An aspartate at the end of a helical stretch, beside a patch of aliphatic side chains, marked the binding site on the target, a DnaK suppressor protein-like N-terminal domain-containing protein from Gammaproteobacteria. The binder was a 113-residue nanobody. All structures, and all gains, losses and ties in binding, were computed rather than measured.

Target sequence: MTIDLQAKKAELLSKREELLNRLDAIKKDYANGLSADSEEQALQLENAEVLAEISRVTNEDLQKVTQAIERIEHELAQ

Starting nanobody: DVQLQASGGGSVQAGGSLRLSCVASQNISSFRQLGWYRQVPGSQRERVALIYLSYIGYAGSVEGRFTISRDNAKNSIYLQMNNLKPEDSAVYYCRAVNSGSYWGQGTQVTVSS

In silico complex, binder last:
Amino acid sequence: MTIDLQAKKAELLSKREELLNRLDAIKKDYANGLSADSEEQALQLENAEVLAEISRVTNEDLQKVTQAIERIEHELAQ
Amino acid sequence: DVQLQASGGGSVQAGGSLRLSCVASQNISSFRQLGWYRQVPGSQRERVALIYLSYIGYAGSVEGRFTISRDNAKNSIYLQMNNLKPEDSAVYYCRAVNSGSYWGQGTQVTVSS
């Protein structure tokens, strides 16, 4: 029981780190621009929209994982 | 400079399958974004499938039917297209993005009813 919760918590912590790393990469890509190629002017706006969409989904997942970790930590404290 | 070579297009009947391949001239593991786009004459290119690090996303019209994947050892990106519909007919382009953006040449997919 407790060992199973510890293993699940470790899995969720690893997933949280993956999601945080993705958000950091998105910040860097957004700040530096993905392309300076003028031939892709129409796609430059689409690239920003893609990064925004991925960031939104990633933040939603991060919230769910964080809540799951908090629930396990509460169970382990009892 | 990165070169992408797309292949695998063709003609199929509705309900059929095709697998598109895109081979890169250099290591694709360095690109944070890889994708497939398609274009019908008279329309803008639309994103079909995308890999960004571990994130994979699809256009709603193809979700559940198309699967994007990568093989870093072969420097290749794939699009498995199942249960094809006439509205999937288009020229398909692969894309890789790092500090620059690179496109393959198009490969025609034609789905007849």

Numbering ran sequentially along each chain, not by an antibody scheme. In the starting model, binder R32 and Y52 met that aspartate, target D29. The binder's CDR2 lay against target R22 and I54, while its framework residues Y37 and R47 engaged target E46.

The first design combined R32N in CDR1 with S99I and G100E in CDR3. Binder R32 had formed a salt bridge with target D29, S99 had grazed target S35 and A36, and G100 had lacked a steady partner. With these replacements, binding was predicted to be better, and the design became the current lead. N32 hydrogen-bonded to target D29, I99 and E100 only brushed target A36, and binder R95 lost its salt bridge to target E46. These contacts did not explain the gain.

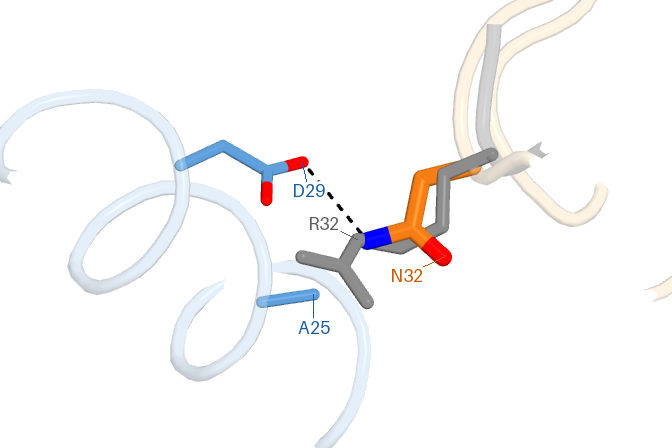
R32N near target A25 and D29, with the old side chain gray, the new one orange and target residues blue. In every panel, a dashed line is a polar contact in that particular model; the text follows the consensus of the predictions, so the two can differ.

The next design introduced L50I and L53Y in CDR2 and R95F in CDR3. Binder L50 had rested on target V50 and I54, L53 had lain against target R22, and R95 had hydrogen-bonded to target N47. The replacements severely compromised predicted affinity. No reliable bound arrangement emerged, and the loss could not be assigned to any one change.

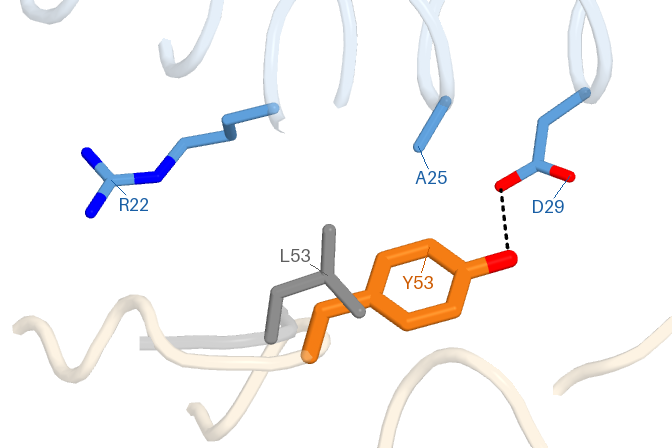
L53Y beside target R22, A25 and D29.

Q33W enlarged a CDR1 residue that had only skimmed target V50. This variant was computed to bind less tightly than the current lead and was set aside. The tryptophan packed against target N47, V50 and L51, but binder Y37 lost its hold on target E46, and binder L50 left target V50. In this background, the new packing apparently did not repay the cost of accommodating the indole.

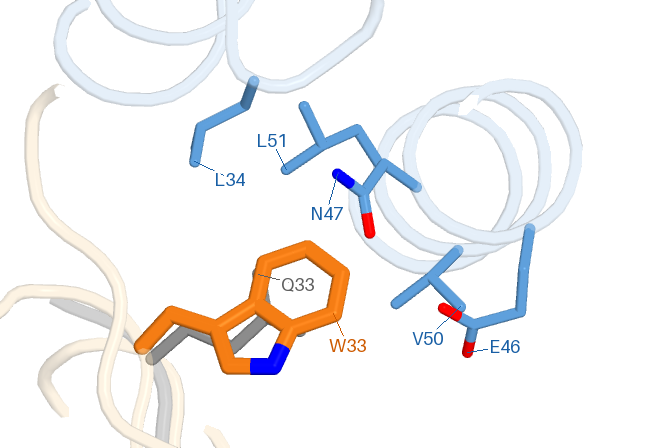
Q33W among target L34, E46, N47, V50 and L51.

E100R reversed the charge of a CDR3 residue that had made only light contact with target A36. If tested, it was expected to come out about level with the current lead, which was retained. The arginine found no steady partner. Binder R95 regained its salt bridge to target E46, while binder Y52 stopped packing against target D29. The charge at this peripheral position seemed to matter little.

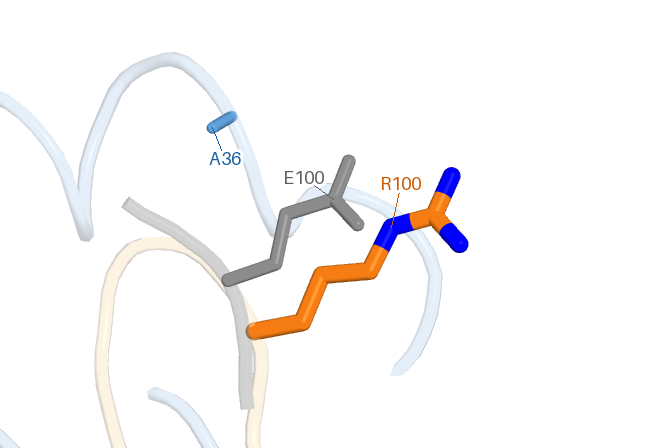
E100R near target A36.

Y52R replaced a CDR2 tyrosine that had packed against target R22, A25, I26, D29, L51 and I54 and had hydrogen-bonded to D29 and the backbone of A25 and I26. With this replacement, binding was predicted to be far poorer, and the nanobody could not be placed with confidence. Arginine could in principle pair with the aspartate, but its flexible, charged side chain was probably a poor substitute for a flat ring among aliphatic residues.

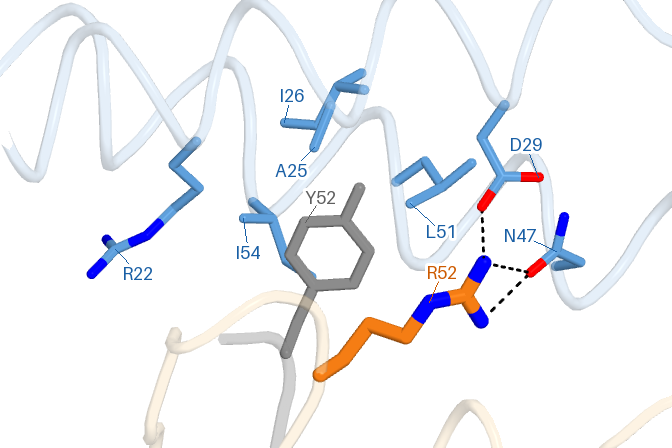
Y52R among target R22, A25, I26, D29, L51 and I54.

Another design joined Y52L and S54D in CDR2 to S101E in CDR3. Binder Y52 had occupied the patch around target I26 and D29, S54 had hydrogen-bonded to target E18 and R22, and S101 had hydrogen-bonded to target D37. The combination sharply reduced predicted affinity and gave no dependable complex. Leucine lacked the tyrosine hydroxyl, and the new carboxylates might have been repelled by target E18 and D37, but these effects could not be separated.

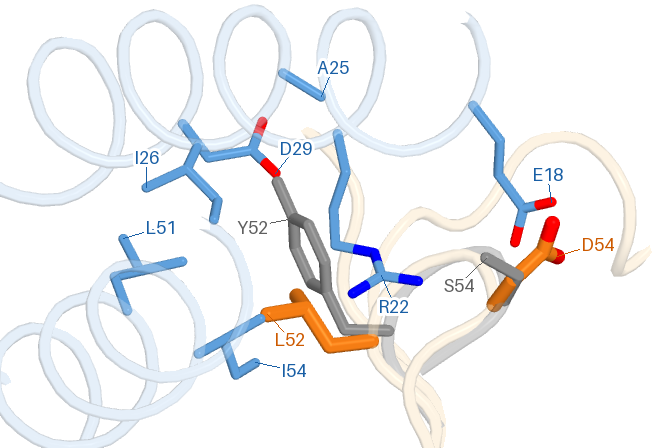
Y52L and S54D, laid onto the earlier design's pose, with target E18, R22, I26, D29 and I54.

Y52V was then combined with the CDR3 replacements I99L and S101Y. Binder Y52 had made the packing and hydrogen bonds described above, I99 had brushed target A36, and S101 had bonded to target D37. The variant was computed to bind much less tightly than the current lead, and its orientation on the target was unresolved. Valine was plausibly too short to span the tyrosine's site, although the CDR3 changes may also have contributed.

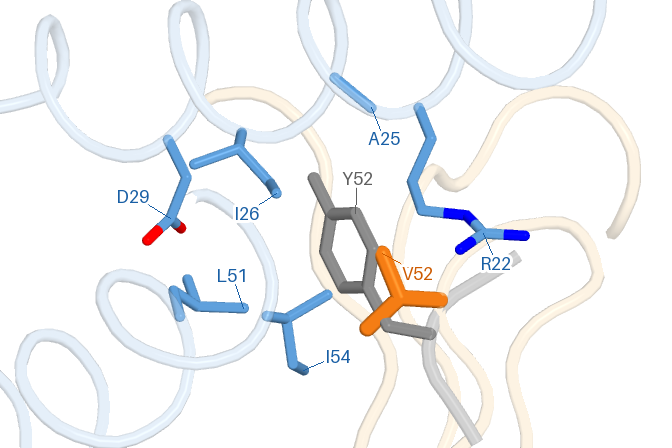
Y52V among target R22, A25, I26, D29, L51 and I54.

The following design carried L50F, S54R and R95T. In CDR2, binder L50 had covered target V50 and I54, and S54 had bonded to target E18 and R22. In CDR3, R95 had bonded to target N47. This design was expected to fall far behind the current lead, and no trustworthy binding mode was found. Two bulkier CDR2 side chains may have crowded the helices, with the new arginine also bringing positive charge near target R22, and threonine may have fallen short of target N47.

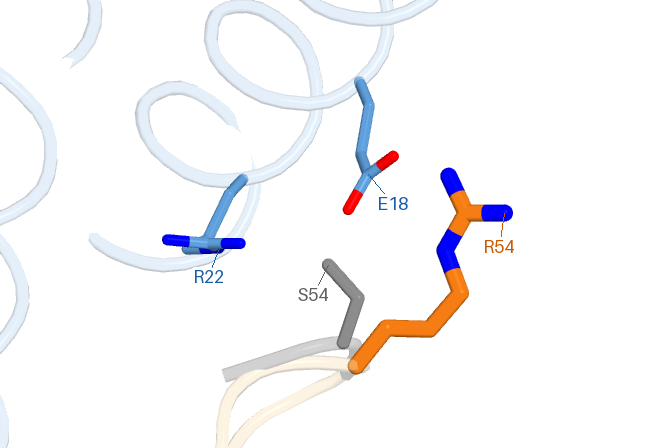
S54R, laid onto the earlier design's pose, with target E18 and R22.

Y55W enlarged a CDR2 aromatic that had rested on target R22, I54 and V57. Modelled binding was far poorer with this replacement. The tryptophan stayed against target R22 and I54 but lost V57. Binder Y37 also let go of target E46, and binder L50 of target V50. The larger ring appeared to fit this surface less well and to disturb contacts beyond its own.

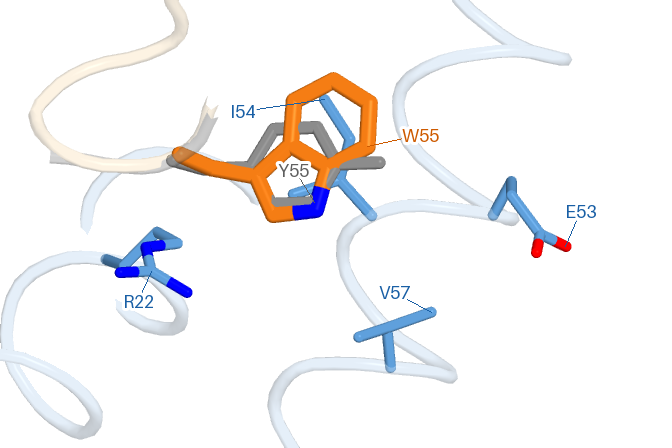
Y55W beside target R22, E53, I54 and V57.

L53Y, R95T and E100D were next made together. Binder L53 had leaned on target R22, R95 had hydrogen-bonded to target N47, and E100 had grazed target A36. The replacements greatly weakened predicted affinity. Y53 packed against target A25 instead, and neither T95 nor D100 held a steady contact. The nanobody shifted, losing the salt bridge from binder R47 to target E46, along with the packing of binder L50 on target V50 and binder Y52 on target A25. This displacement probably underlay the loss, though no single replacement could be blamed for it.

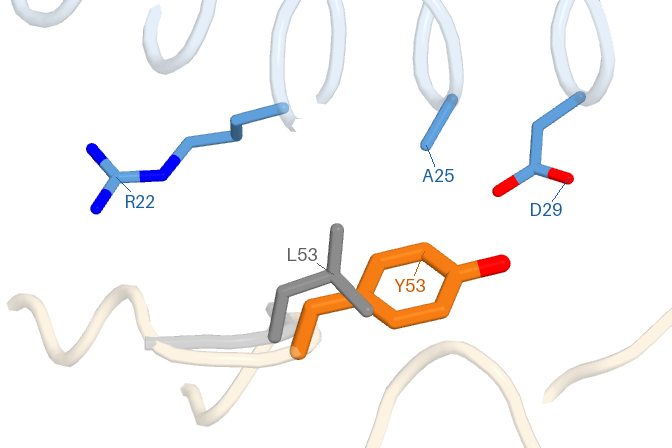
L53Y with target R22, A25 and D29.

Y52M put a flexible, nonpolar side chain where the tyrosine had packed against target I26, L51 and I54 and bonded to target D29 and the nearby backbone. The variant was predicted to bind far less tightly than the current lead, and it yielded no convincing complex. Hydrophobic bulk alone therefore seemed insufficient, since methionine offered neither a rigid ring nor a hydroxyl.

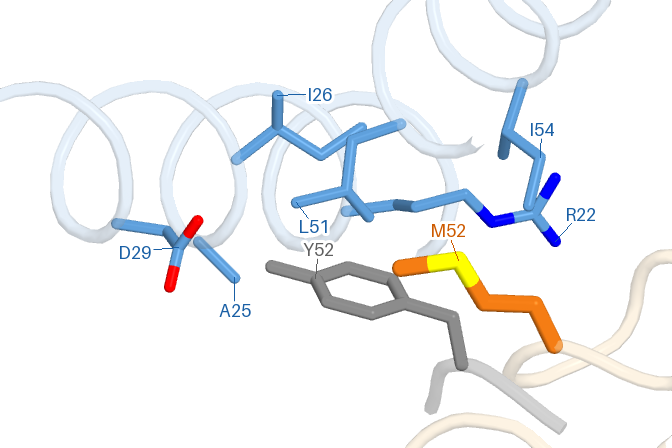
Y52M among target R22, A25, I26, D29, L51 and I54.

A further design combined N32R and Q33W in CDR1 with S101T in CDR3. Binder N32 had hydrogen-bonded to target D29, Q33 had skimmed target V50, and S101 had bonded to target D37. If tested, this design was expected to come out ahead, and it became the current lead. The restored R32 packed against target D29 and formed a salt bridge with it. W33 lay against target L34, N47, V50 and L51, binder V97 also reached target L34, and T101 only brushed target S35. As with Q33W alone, binder Y37 lost target E46 and binder L50 lost target V50. Because the tryptophan had been unfavorable by itself, the gain presumably required one or both accompanying replacements, perhaps through the salt bridge or the added packing around target L34.

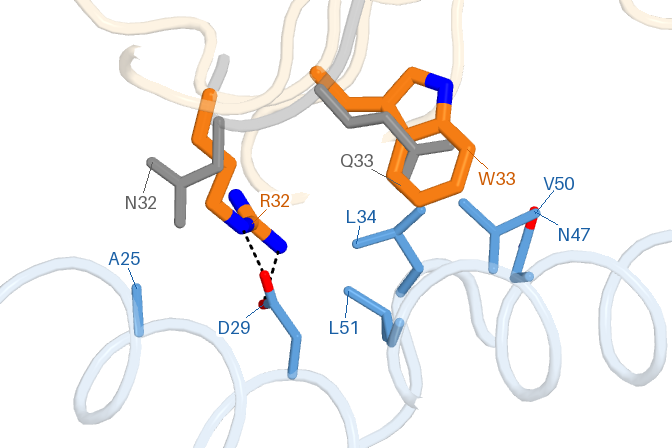
Q33W and N32R with target D29, L34, N47, V50 and L51.

S54G removed a CDR2 side chain that had packed against target E18 and hydrogen-bonded to target E18 and R22. With this replacement, binding was predicted to improve, and the design was carried forward as the current lead. Glycine scarcely met either target residue, but the backbone of neighboring binder L53 gained a hydrogen bond to target R22. The small size and conformational freedom of glycine probably let the loop settle into a better fit.

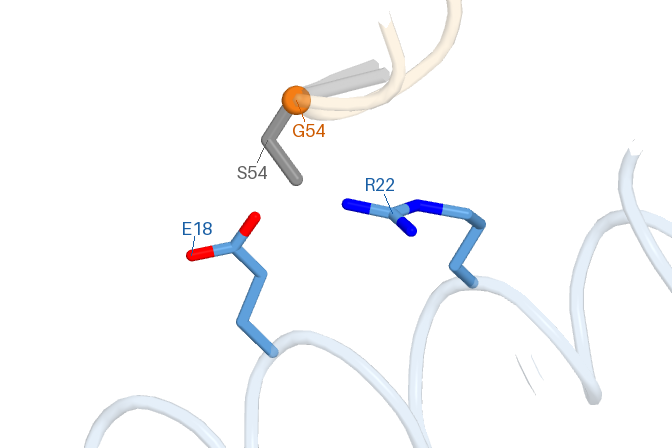
S54G near target E18 and R22.

Y52L was then examined alone. In the current lead, the tyrosine had packed against target R22, I26, L51 and I54 and kept its hydrogen bonds to target D29 and the backbone of A25 and I26. The replacement cut predicted affinity steeply, leaving no well-defined bound position. Leucine was thus enough by itself to cause a large loss, likely because it could reproduce neither the ring's shape nor the hydroxyl's bonds.

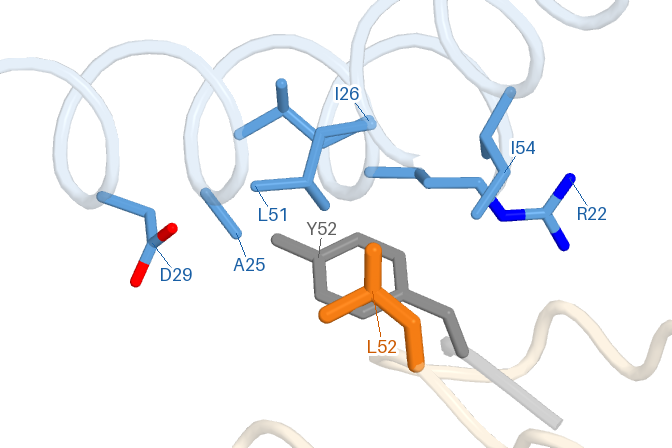
Y52L among target R22, A25, I26, D29, L51 and I54.

R32N, Y52H and T101Y altered one residue in each CDR. Binder R32 had paired with target D29 and bonded to the backbone of target L34, while Y52 had filled its site beside D29. In the current lead, binder T101 had hydrogen-bonded to target S35 and E39 and, through its backbone, to target D37. The variant was computed to bind much more weakly than the current lead, and its placement was uncertain. Histidine, though aromatic and polar, may have lacked the reach of tyrosine, but the other replacements also put polar contacts at risk.

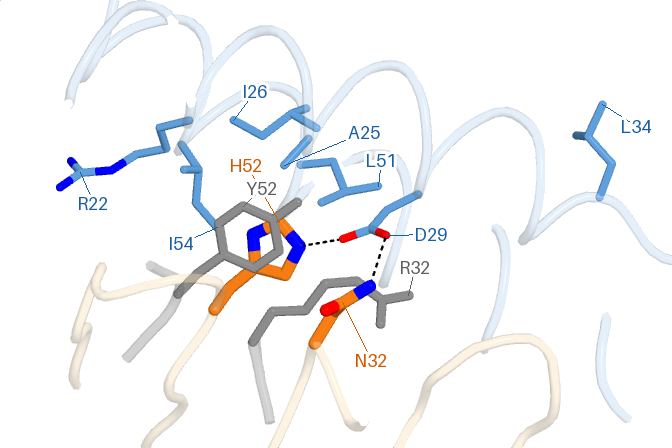
Y52H and R32N with target R22, I26, D29, L34, L51 and I54.

Another design brought together W33Y, G54E and R95S. Binder W33 had covered target L34, V50 and L51, G54 had sat lightly by target E18 and R22, and R95 had formed a salt bridge with target E39 and a hydrogen bond with target N47. The design was expected to trail the current lead by a wide margin. Y33 merely grazed target V50, and S95 had no lasting partner. E54 packed against target E18 and R22, forming a salt bridge with the arginine but lying close to the like-charged glutamate. Binder R32 lost its packing on target D29 and its bond to target L34, and the binder L53 backbone lost target R22. The new salt bridge apparently could not offset the repulsion and the lost contacts.

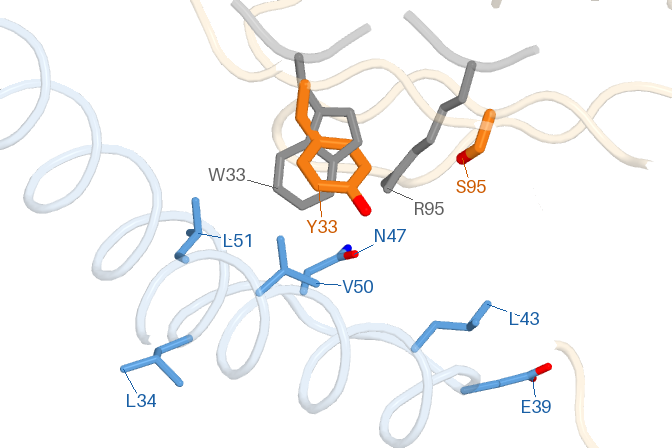
W33Y and R95S with target L34, E39, N47, V50 and L51.

The best design overall was the lead obtained with S54G. It differed from the start by Q33W, S54G, S99I, G100E and S101T, was predicted to bind far better, and had a confidently modelled interface.

Final nanobody: DVQLQASGGGSVQAGGSLRLSCVASQNISSFRWLGWYRQVPGSQRERVALIYLGYIGYAGSVEGRFTISRDNAKNSIYLQMNNLKPEDSAVYYCRAVNIETYWGQGTQVTVSS

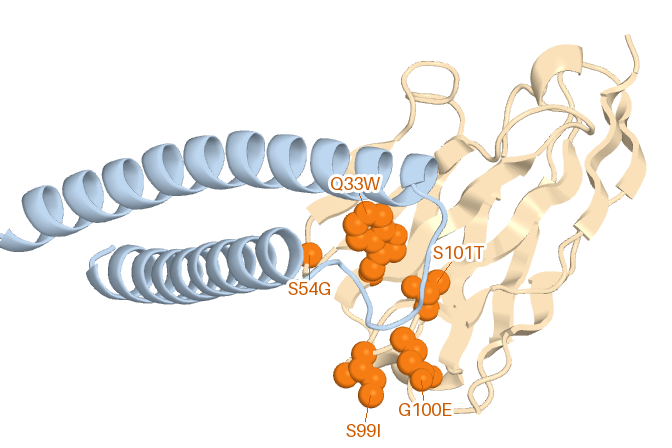
The whole final complex, with the target pale blue, the binder pale orange and the side chains that differ from the start as orange spheres.

Above all, the predictions favored tyrosine at binder position 52, with its ring against target R22, I26, L51 and I54 and hydrogen bonds to target D29 and the adjacent helical backbone. Around it in CDR2, they favored L53 against target R22, glycine at position 54, and Y55 across target R22, I54 and V57. In CDR1, the preferred pairing was R32 on target D29 and W33 on target L34, V50 and L51, although the tryptophan was favorable only in the company of R32 and T101. Binder R47 and R95 supplied positive charge to target E46 and E39, respectively. Along the target loop from L34 to E39, binder V97 added packing, while the I99 backbone and the small, polar T101 added hydrogen bonds. Binder position 100 accepted either charge in the one background compared.

The predictions disfavored arginine, leucine or methionine at binder position 52 and tryptophan at position 55. They also went against designs with valine or histidine at 52, a charged residue at 54, tyrosine at 53, glutamate or tyrosine at 101, or a replacement of L50 or R95, although those changes were seen only in combination with others.